# Study guide: a nanobody against a DUF4258 domain-containing protein

Target, a DUF4258 domain-containing protein from Campylobacterota: MREAVYIGNIEWRQHALERMLQRGISRNEVKLAIQNGEILERYESDIPFPGALFFHFFTKTIHVVASFDEEEKRIYIITAYIPNNEYFDDDLKTRRRDEN

Starting binder, a nanobody: QVQLQESGGGLVMTGGSLRLSCAVSGRGSRYLDMAWFRQAPGKEREFVSGMDPSLQLDYSADSVKDRFTISRDKTKNTVYLQMNSLKPEDTAVYYCAAARPGQLNGLRYPSGYNYWGQGTQVTVSS

Folding the sequences together gives this model.
Amino acid sequence: MREAVYIGNIEWRQHALERMLQRGISRNEVKLAIQNGEILERYESDIPFPGALFFHFFTKTIHVVASFDEEEKRIYIITAYIPNNEYFDDDLKTRRRDEN
Amino acid sequence: QVQLQESGGGLVMTGGSLRLSCAVSGRGSRYLDMAWFRQAPGKEREFVSGMDPSLQLDYSADSVKDRFTISRDKTKNTVYLQMNSLKPEDTAVYYCAAARPGQLNGLRYPSGYNYWGQGTQVTVSS
């Protein structure tokens, strides 16, 4: 996944770009999250392509969900958002769950 | 236990609209991945639309993505399917389904879901 960022092989779908604009998240912030961010969750059985949830802090904390086409060496940006404490614990990394 | 109860089905003319509701109750239900599936006579149950509320993410099947919208009312703990520009091929029993969070993988398949409602009939006439 990280390799594709260096060669500029990221697909920015229109809907993901619209959500990023609404949320104040730049393409550069997304690229940094993929290059340098912490992978919080892996979706390795995702079809057609495996994906991951990335965490990154620079000036603000963001999460990025992306998938990787290994054959074409391409990354698809599925979404990006500013995490909140409603769905994540205080570290903004761990999903809240009911343990029942 | 998590419980799901659909409502809002009925008979509608081609081009019309319906909003389906799924009331969700039980511990941890606010964190569940949610989806709508449908099953037409003689066909397998198919994915319509789904969401992962933690990731602020929703998906819809290509056949409906410009006409159907999944949404959630947190205060009522209710998931909706807004169906616009309905066609006869949308006729089916619609099911609400829920899964434990973090299973982005498998959201499009019935086997990925732990909880199901009873279904509500939508009939689109010409």
């Amino acid at each position: 996944m990280r390799e594709a960022v260096y060669i500029g092989n990221i697909e920015w779908r229109q809907h993901a770009l619209e959500r990023m604009l609404q949320r104040g998240i730049s393409r550069n912030e997304v690229k940094l999250a993929i290059q340098n961010g912490e992978i919080l969750e892996r979706y390795e059985s995702d079809i057609p392509f495996p994906g991951a949830l990335f965490f990154h802090f620079f000036t603000k904390t963001i999460h990025v969900v992306a998938s990787f086409d290994e054959e074409e060496k391409r990354i698809y940006i599925i979404t990006a958002y500013i995490p909140n404490n409603e769905y994540f614990d205080d570290d903004l990394k761990t999903r809240r769950r009911d343990e029942n | 236990q998590v419980q799901l109860q659909e409502s809002g089905g009925g008979l509608v003319m081609t081009g019309g609209s319906l909003r389906l509701s799924c009331a969700v109750s039980g511990r941890g239900s606010r964190y569940l991945d949610m989806a709508w599936f449908r099953q037409a006579p003689g066909k397998e149950r198919e994915f319509v639309s789904g969401m992962d509320p933690s990731l602020q993410l929703d998906y819809s099947a290509d056949s409906v993505k410009d006409r159907f919208t999944i949404s959630r009312d947190k205060t009522k703990n209710t998931v909706y399917l807004q169906m616009n520009s309905l066609k006869p091929e949308d006729t089916a029993v619609y099911y609400c389904a829920a899964a434990r969070p973090g299973q982005l993988n498998g959201l499009r398949y019935p086997s990925g879901y732990n909880y199901w409602g009873q279904g509500t009939q939508v009939t689109v006439s010409s």

Every structure and binding effect described here is computed; none comes from a measurement. Residues are numbered sequentially along each chain, not by an antibody numbering scheme.

## The site

The target offers a mixed surface. Leu53, Val65, Ile78 and Tyr81 form its greasy part, and Tyr87 and Phe88 add aromatic rings. Around them sit charges of both signs: Arg95, Arg96 and Arg97 on one side of the ledger, Glu86 and Asp98 on the other.

In the starting model, the binder's Leu55 (CDR2) covers Leu53, Val65, Tyr81 and part of Arg95. Its Tyr31 (CDR1) lies against target residues Tyr87, Arg96 and Arg97. Binder Asp52 pairs with target Arg95, while binder Arg30 and Lys74 pair with target Glu86. In CDR3, Pro101 meets Arg97 and Asn105 meets Ser45.

Each round changes the template, meaning the best design so far. Try answering each question before reading on.

## Gly28Asp + Leu55Gly + Asn105Asp

I'm worried that Gly28Asp + Leu55Gly + Asn105Asp, one change in each CDR, might wreck binding. Should I be?

Prediction: Yes, binding is expected to worsen by a large margin, so the template stays as it is. In the template, Gly28's backbone hydrogen-bonds to target Asp98, Leu55 fills the greasy patch, and Asn105 rests on Ser45. The variant's model settles on no dependable arrangement, so its new contacts can't be read. Glycine has no side chain to replace leucine's greasy cover, which probably hurts, but the three changes can't be separated.

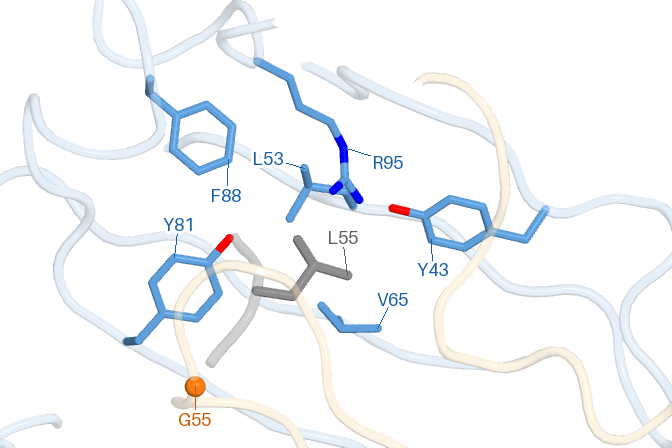
Close-up of Leu55Gly laid onto the earlier design's pose, with the old side chain gray, the new one orange and target residues including Leu53, Val65 and Tyr81 blue. In every panel, a dashed line is a polar contact in that particular model; the discussion ignores those that don't recur across predictions.

## Asp33Asn

If the Asp33Asn variant were made, would it lose its grip on the target?

Prediction: No, its grip should tighten, and Asn33 joins the template. Asp33, in CDR1, has no steady contact with the target, and Asn33 only grazes Arg95. Other contacts appear in CDR2: Gln56's backbone hydrogen-bonds to target Arg19, and Asp58 forms a salt bridge with the same arginine. These may contribute to the gain, but the contacts don't show how a change at position 33 brings them about.

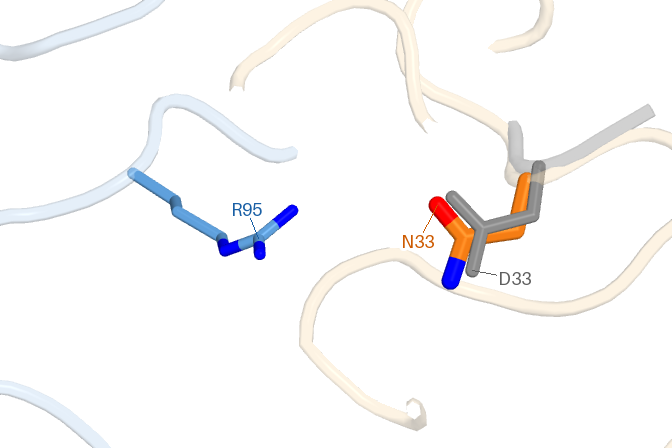
Close-up of Asp33Asn beside target Arg95.

## Gly28Ser

Does Gly28Ser sacrifice binding strength?

Prediction: Yes, some strength is expected to be lost, and Gly28 stays. Here the contacts point the other way. Gly28 merely brushes target Arg97 and Asp98, whereas Ser28 hydrogen-bonds to Asp98 and rests against it. Binder Arg30 does end up near target Arg96, and two positive charges repel, which may offset part of that gain. Beyond that, the result is unexplained.

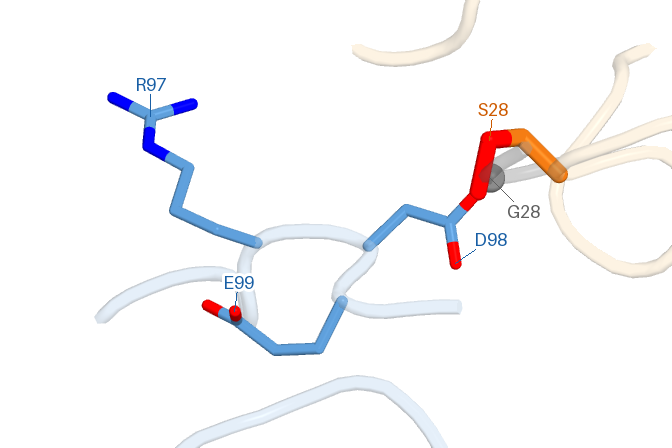
Close-up of Gly28Ser near target Arg97, Asp98 and Glu99.

## Tyr31Trp + Ser54Tyr + Gly106Lys

Does the Tyr31Trp + Ser54Tyr + Gly106Lys variant enhance binding of the binder to the target?

Prediction: No, it is modelled as binding far more weakly, and none of the three is kept. Tyr31 touches target Tyr87, Arg96, Arg97, Asp98 and Glu99; Trp31 keeps only Tyr87 and Asp98. Tyr54 gains contacts with Tyr81, Arg95 and Arg96, and position 106 keeps its backbone hydrogen bond to Asp46. Meanwhile, Asp52 loses its salt bridge with Arg95. The shrunken contact at position 31 may matter, but the changes came together, so none can be singled out.

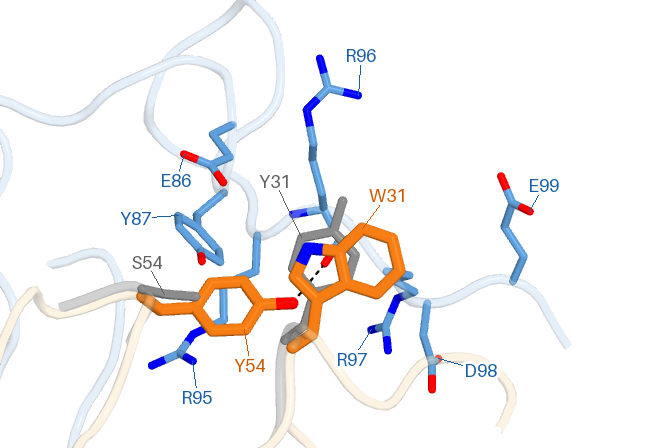
Close-up of Tyr31Trp and Ser54Tyr near target residues including Tyr87, Arg95, Arg96 and Asp98.

## Asp52Tyr

Can Asp52Tyr be regarded as beneficial for engagement of the target?

Prediction: No, it is expected to be detrimental, and Asp52 remains. The aspartate in CDR2 pairs its negative charge with target Arg95. Tyr52 is uncharged and finds no steady partner. Nearby, Tyr31 lets go of target Arg97 and Glu99, and Leu55 lets go of Arg95, although Ser54 picks up hydrogen bonds to Tyr81 and Arg95. Losing the charge pair without a replacement contact is a plausible part of the cost.

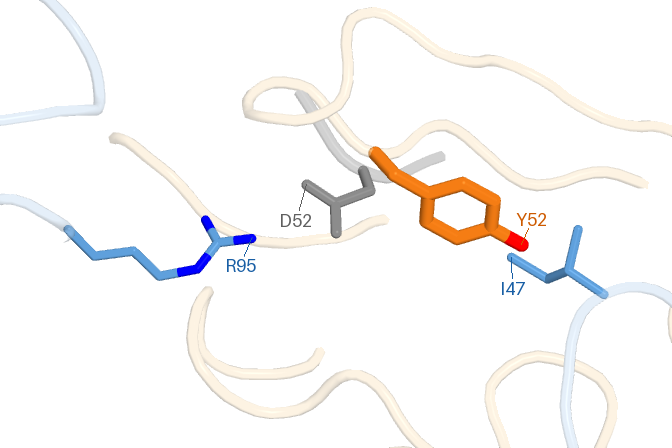
Close-up of Asp52Tyr near target Ile47 and Arg95.

## Ser54Tyr + Leu104His

Is the interaction with the target likely to be reinforced by Ser54Tyr + Leu104His?

Prediction: No, it is likely undermined, so both positions revert. Ser54 touches target Tyr87 and Phe88; Tyr54 keeps both and adds Arg95, Arg96 and a backbone hydrogen bond to Tyr81. In CDR3, His104 still covers Tyr43, as Leu104 does. Leu55 loses Arg95, and Gln56 loses its bond to Arg19. Bulk at position 54 may disturb its neighbors, but the direct contacts don't explain the drop.

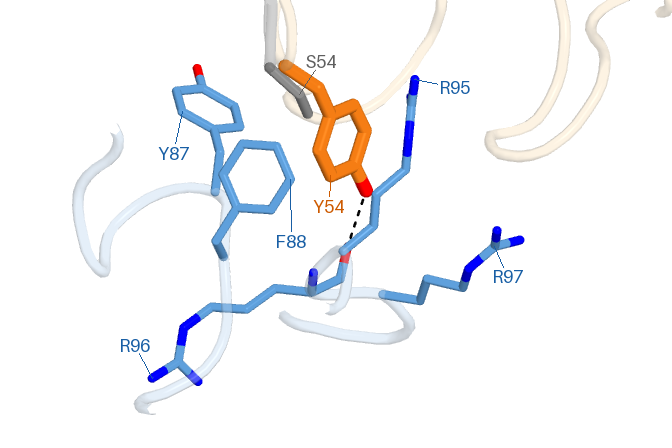
Close-up of Ser54Tyr near target Tyr87, Phe88, Arg95, Arg96 and Arg97.

## Ser54Met

I'm worried that Ser54Met might wreck binding. Should I be?

Prediction: Yes, binding is expected to worsen greatly, and Ser54 stays in the template. Met54 exchanges the contact with target Phe88 for one with Arg95, while keeping Tyr87. Several neighbors slip too: Tyr31 leaves Glu99, Gln56 loses its bond to Arg19, and Pro101 loses its bond to Arg97. This change stands alone, so the penalty belongs to it; a longer side chain seems poorly accommodated here.

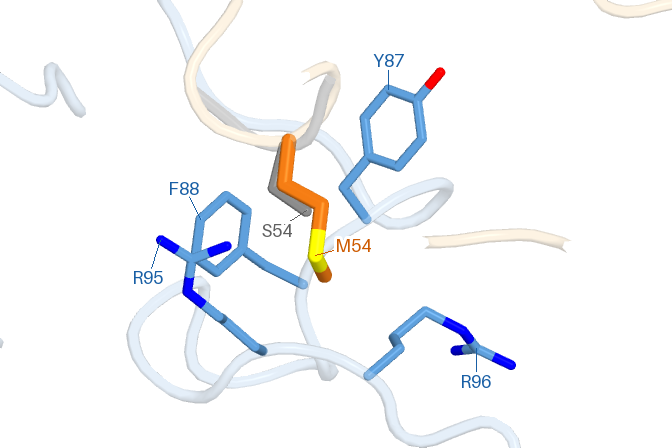
Close-up of Ser54Met near target Tyr87, Phe88, Arg95 and Arg96.

## Asp52Asn + Ser54Ala + Gln103Arg

If the Asp52Asn + Ser54Ala + Gln103Arg variant were made, would it lose its grip on the target?

Prediction: Yes, its grip should loosen, and the template is unchanged. Asn52 lacks the charge that pairs Asp52 with target Arg95 and makes no steady contact. Ala54 keeps Tyr87 but drops Phe88. Arg103, in CDR3, grazes Tyr43, Ser45 and Asp46, where Gln103 has no steady contact. The whole pose also shifts, so the loss can't be pinned on any one of the three.

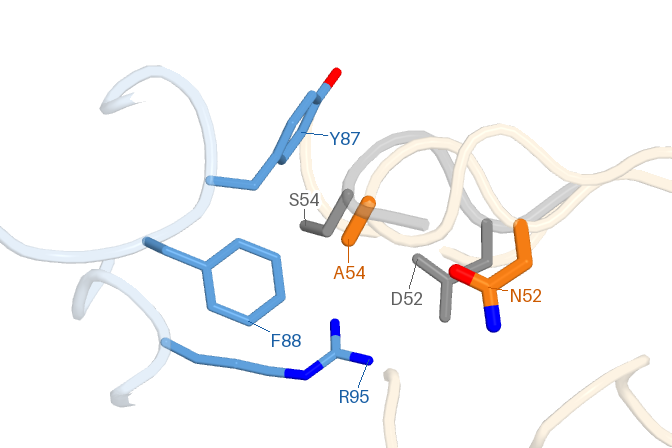
Close-up of Ser54Ala and Asp52Asn near target Tyr87, Phe88 and Arg95.

## Leu107Asn

Does Leu107Asn sacrifice binding strength?

Prediction: No, strength is expected to be about the same, so the template keeps Leu107. In CDR3, the backbone of Leu107 hydrogen-bonds to target Asp46, and Asn107 loses that bond. Elsewhere, Leu104 moves onto Asp46 and Arg72 hydrogen-bonds to Tyr87, which may make up for it.

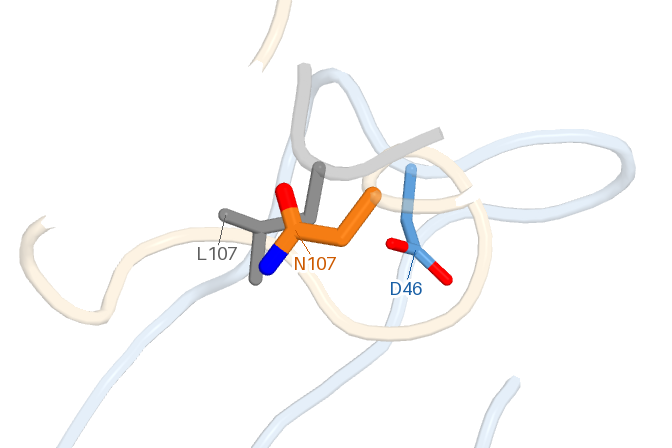
Close-up of Leu107Asn near target Asp46.

## Ser54Ala + Tyr113Ile

Does the Ser54Ala + Tyr113Ile variant enhance binding of the binder to the target?

Prediction: Yes, it is expected to enhance binding, and both changes enter the template. Ala54 keeps Ser54's contacts with target Tyr87 and Phe88 and adds a backbone hydrogen bond to Tyr81. Position 113, in CDR3, has no steady target contact before or after. Gln56 now bonds to the backbone of Ile82, and Pro101 reaches Arg95. A small, nonpolar residue seems to suit position 54, though the pair was tested together.

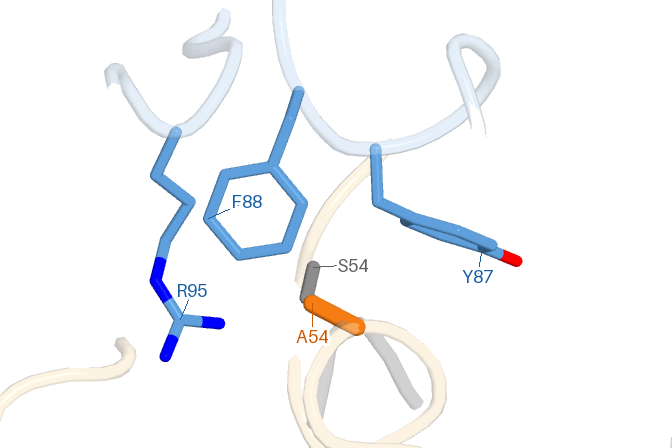
Close-up of Ser54Ala near target Tyr87, Phe88 and Arg95.

## Arg27His + Tyr31Glu

Can Arg27His + Tyr31Glu be regarded as beneficial for engagement of the target?

Prediction: No, the pair is expected to be detrimental, and neither is kept. Glu31 forms a salt bridge with target Arg97 and bonds to the backbone of Asp98, but gives up Tyr31's contacts with Tyr87 and Arg96. His27 grazes Glu99 and Asn100, much as Arg27 grazes Asn100. Glutamate has no aromatic ring to lay against Tyr87, and the new charge pair may not repay that loss.

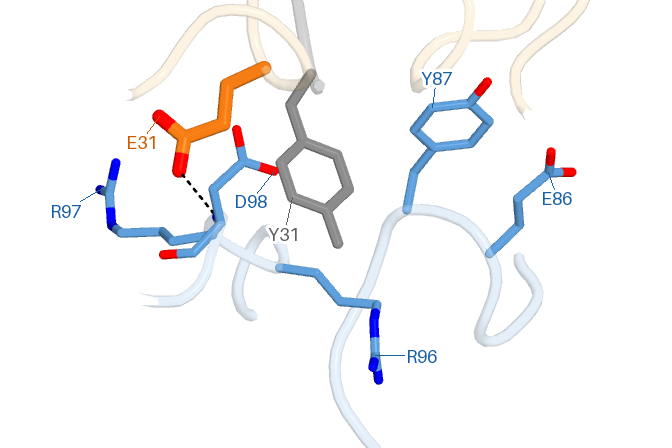
Close-up of Tyr31Glu near target Glu86, Tyr87, Arg96, Arg97 and Asp98.

## Asp52Trp + Ala54Val + Asn105His

Is the interaction with the target likely to be reinforced by Asp52Trp + Ala54Val + Asn105His?

Prediction: No, it is likely left about as it is, and the template doesn't move. Trp52 gives up the salt bridge with target Arg95 and finds no steady contact. Val54 holds Tyr87 and Phe88 and adds Arg95, but loses the bond to Tyr81. His105 keeps the backbone bond to Asp46 and trades Ile47 for Pro48, Ser67 and Ile78. Gains and losses may balance, and no single effect can be isolated.

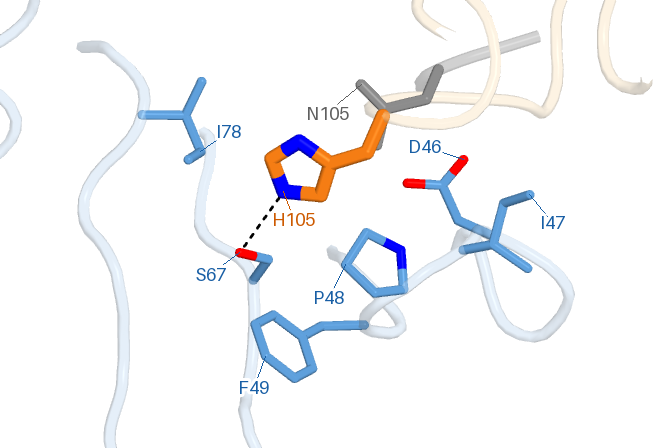
Close-up of Asn105His near target residues including Asp46, Ile47, Pro48, Ser67 and Ile78.

## Ser29Arg + Leu104Asn + Asn105Lys

I'm worried that Ser29Arg + Leu104Asn + Asn105Lys might wreck binding. Should I be?

Prediction: No, it seems to leave binding much as it was, and the template stands. That is surprising from the contacts. Asn104 only grazes the area where Leu104 covers target Tyr43 and Val65, and Lys105 loses Asn105's bonds to Asp46 and Ile47. Arg29 has no steady contact. Pro101 regains a backbone bond to Arg97 and Arg108 reaches Ile47, which may compensate.

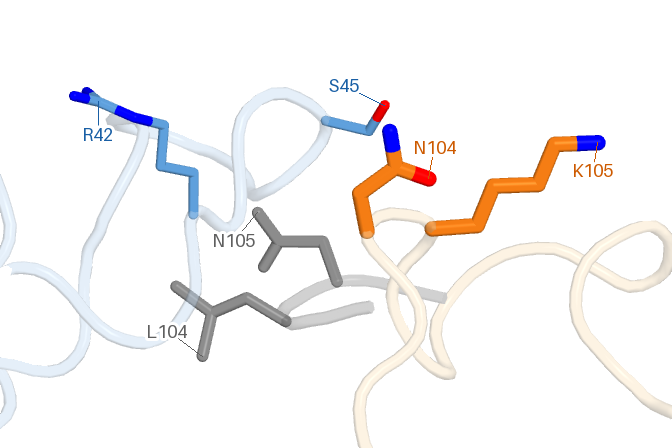
Close-up of Leu104Asn and Asn105Lys near target Arg42 and Ser45, with the old binder laid onto the new pose.

## Met34Val

If the Met34Val variant were made, would it lose its grip on the target?

Prediction: No, its grip should stay about the same, and Met34 is retained. Neither side chain at this CDR1 position has a steady target contact. Swapping one nonpolar residue for another away from the interface plausibly matters little.

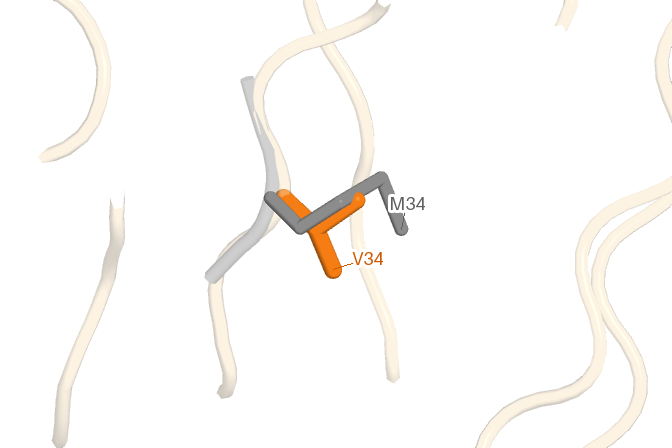
Close-up of Met34Val, with no target residue close enough to be drawn.

## Gly28Leu + Asp52Gln + Pro53Ile

Does Gly28Leu + Asp52Gln + Pro53Ile sacrifice binding strength?

Prediction: No, strength is expected to improve, and all three changes enter the template. Leu28 settles against target Glu99, where Gly28 only brushes Asp98. Gln52 gives up the salt bridge with Arg95 and gains nothing steady, while Ile53 keeps Pro53's contact with Tyr87. Tyr31 now hydrogen-bonds to both the side chain and the backbone of Asp98. The added contacts in CDR1 may outweigh the lost charge pair, but the credit can't be divided.

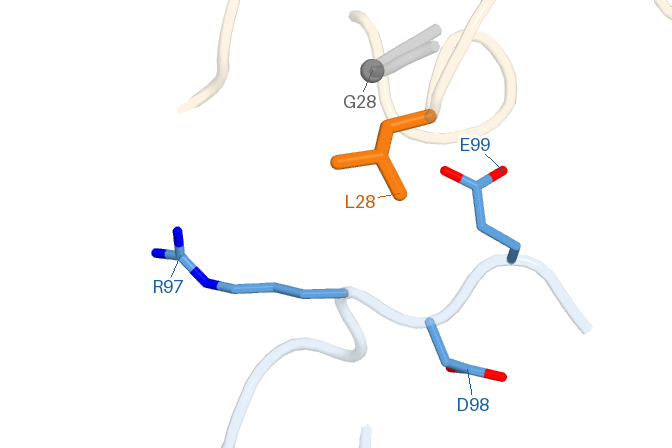
Close-up of Gly28Leu near target Arg97, Asp98 and Glu99.

## Tyr109Met

Does the Tyr109Met variant enhance binding of the binder to the target?

Prediction: No, binding is expected to be about unaltered, and Tyr109 stays. This CDR3 tyrosine only grazes target Ile47, and Met109 doesn't hold even that. With so little contact to lose, a small effect is unsurprising.

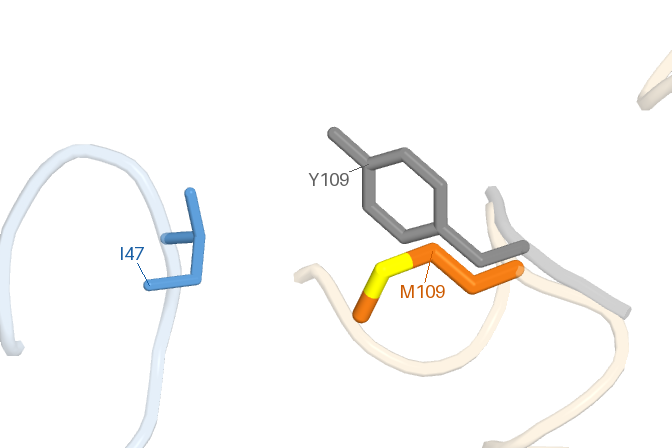
Close-up of Tyr109Met near target Ile47.

## Tyr31Trp + Ala54Gly + Leu104Val

Can Tyr31Trp + Ala54Gly + Leu104Val be regarded as beneficial for engagement of the target?

Prediction: No, the set is expected to be detrimental, and the template keeps its residues. Trp31 holds only target Arg97, losing Tyr87, Arg96 and the hydrogen bonds to Asp98. Gly54 no longer covers Tyr87 and Phe88, though its backbone bonds to Tyr81. Val104 keeps Tyr43 but loses Val65. Tryptophan lacks tyrosine's hydroxyl, and the other two replacements are smaller, so lost contact is a likely cause, shared in unknown proportions.

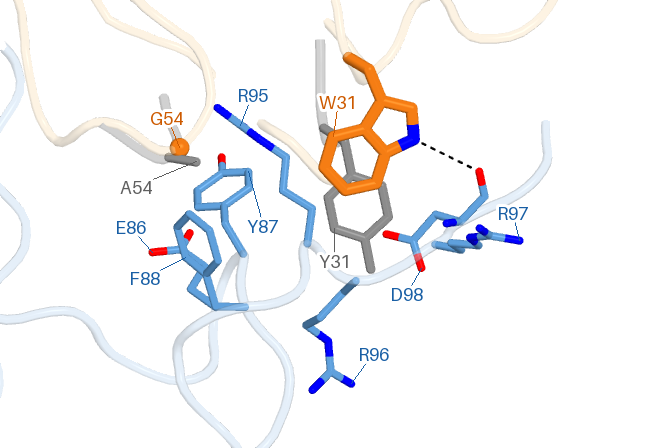
Close-up of Tyr31Trp and Ala54Gly near target residues including Tyr87, Phe88, Arg96, Arg97 and Asp98.

## The final design

The best design is the template left standing: the starting binder with Gly28Leu, Asp33Asn, Asp52Gln, Pro53Ile, Ser54Ala and Tyr113Ile. It is predicted to bind far better than the start.

Final binder: QVQLQESGGGLVMTGGSLRLSCAVSGRLSRYLNMAWFRQAPGKEREFVSGMQIALQLDYSADSVKDRFTISRDKTKNTVYLQMNSLKPEDTAVYYCAAARPGQLNGLRYPSGINYWGQGTQVTVSS

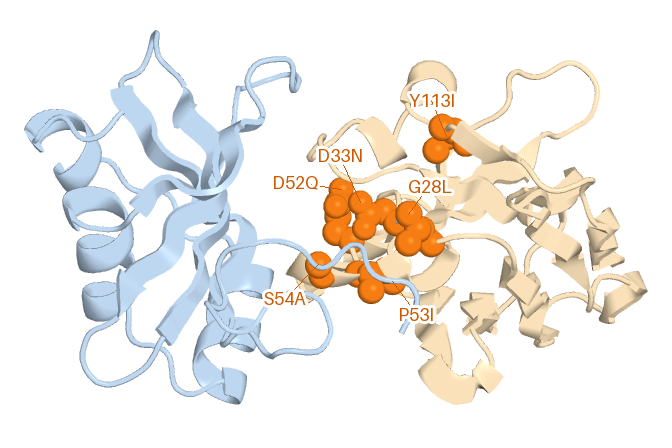
The whole final complex, with the target pale blue, the binder pale orange and the side chains that differ from the start shown as orange spheres.

## What this target wants from a binder

The predictions favor a tyrosine at position 31, where it can meet target Tyr87, Arg96, Arg97 and Asp98. Tryptophan and glutamate there appear only in weakened variants, though always with other changes.

Position 54 favors something small that still covers Tyr87 and Phe88. Alanine is in the final design, although it also appears in one weakened group. Methionine alone is strongly disfavored, tyrosine appears only in losing groups, and valine sits in a neutral one.

Next door, a greasy Leu55 suits the patch of Leu53, Val65 and Tyr81; glycine there belongs to a group that fails badly. Position 28 favors leucine in company, while serine alone is unfavorable. Asparagine at position 33 helps on its own, for reasons the contacts leave open.

The salt bridge from Asp52 to Arg95 looks useful but dispensable: tyrosine alone costs binding, yet glutamine is part of an improving group. In CDR3, Leu104 offers greasy cover for Tyr43 and Val65, but the neutral group containing asparagine warns against calling it essential. Asn105 makes good polar contacts with Asp46 and Ile47, and it too is replaced in neutral groups.

Other contacts were never tested by change. In the final model, Gln56 bonds to Arg23 and Ile82, while Asp58 and Lys74 pair with the opposite charges of Arg19 and Glu86. Keeping them is a sensible inference, not a demonstrated need.

Above all, the predictions advise against bulk at position 54 and against judging a change by its new contacts alone: Gly28Ser gains a hydrogen bond and still loses ground.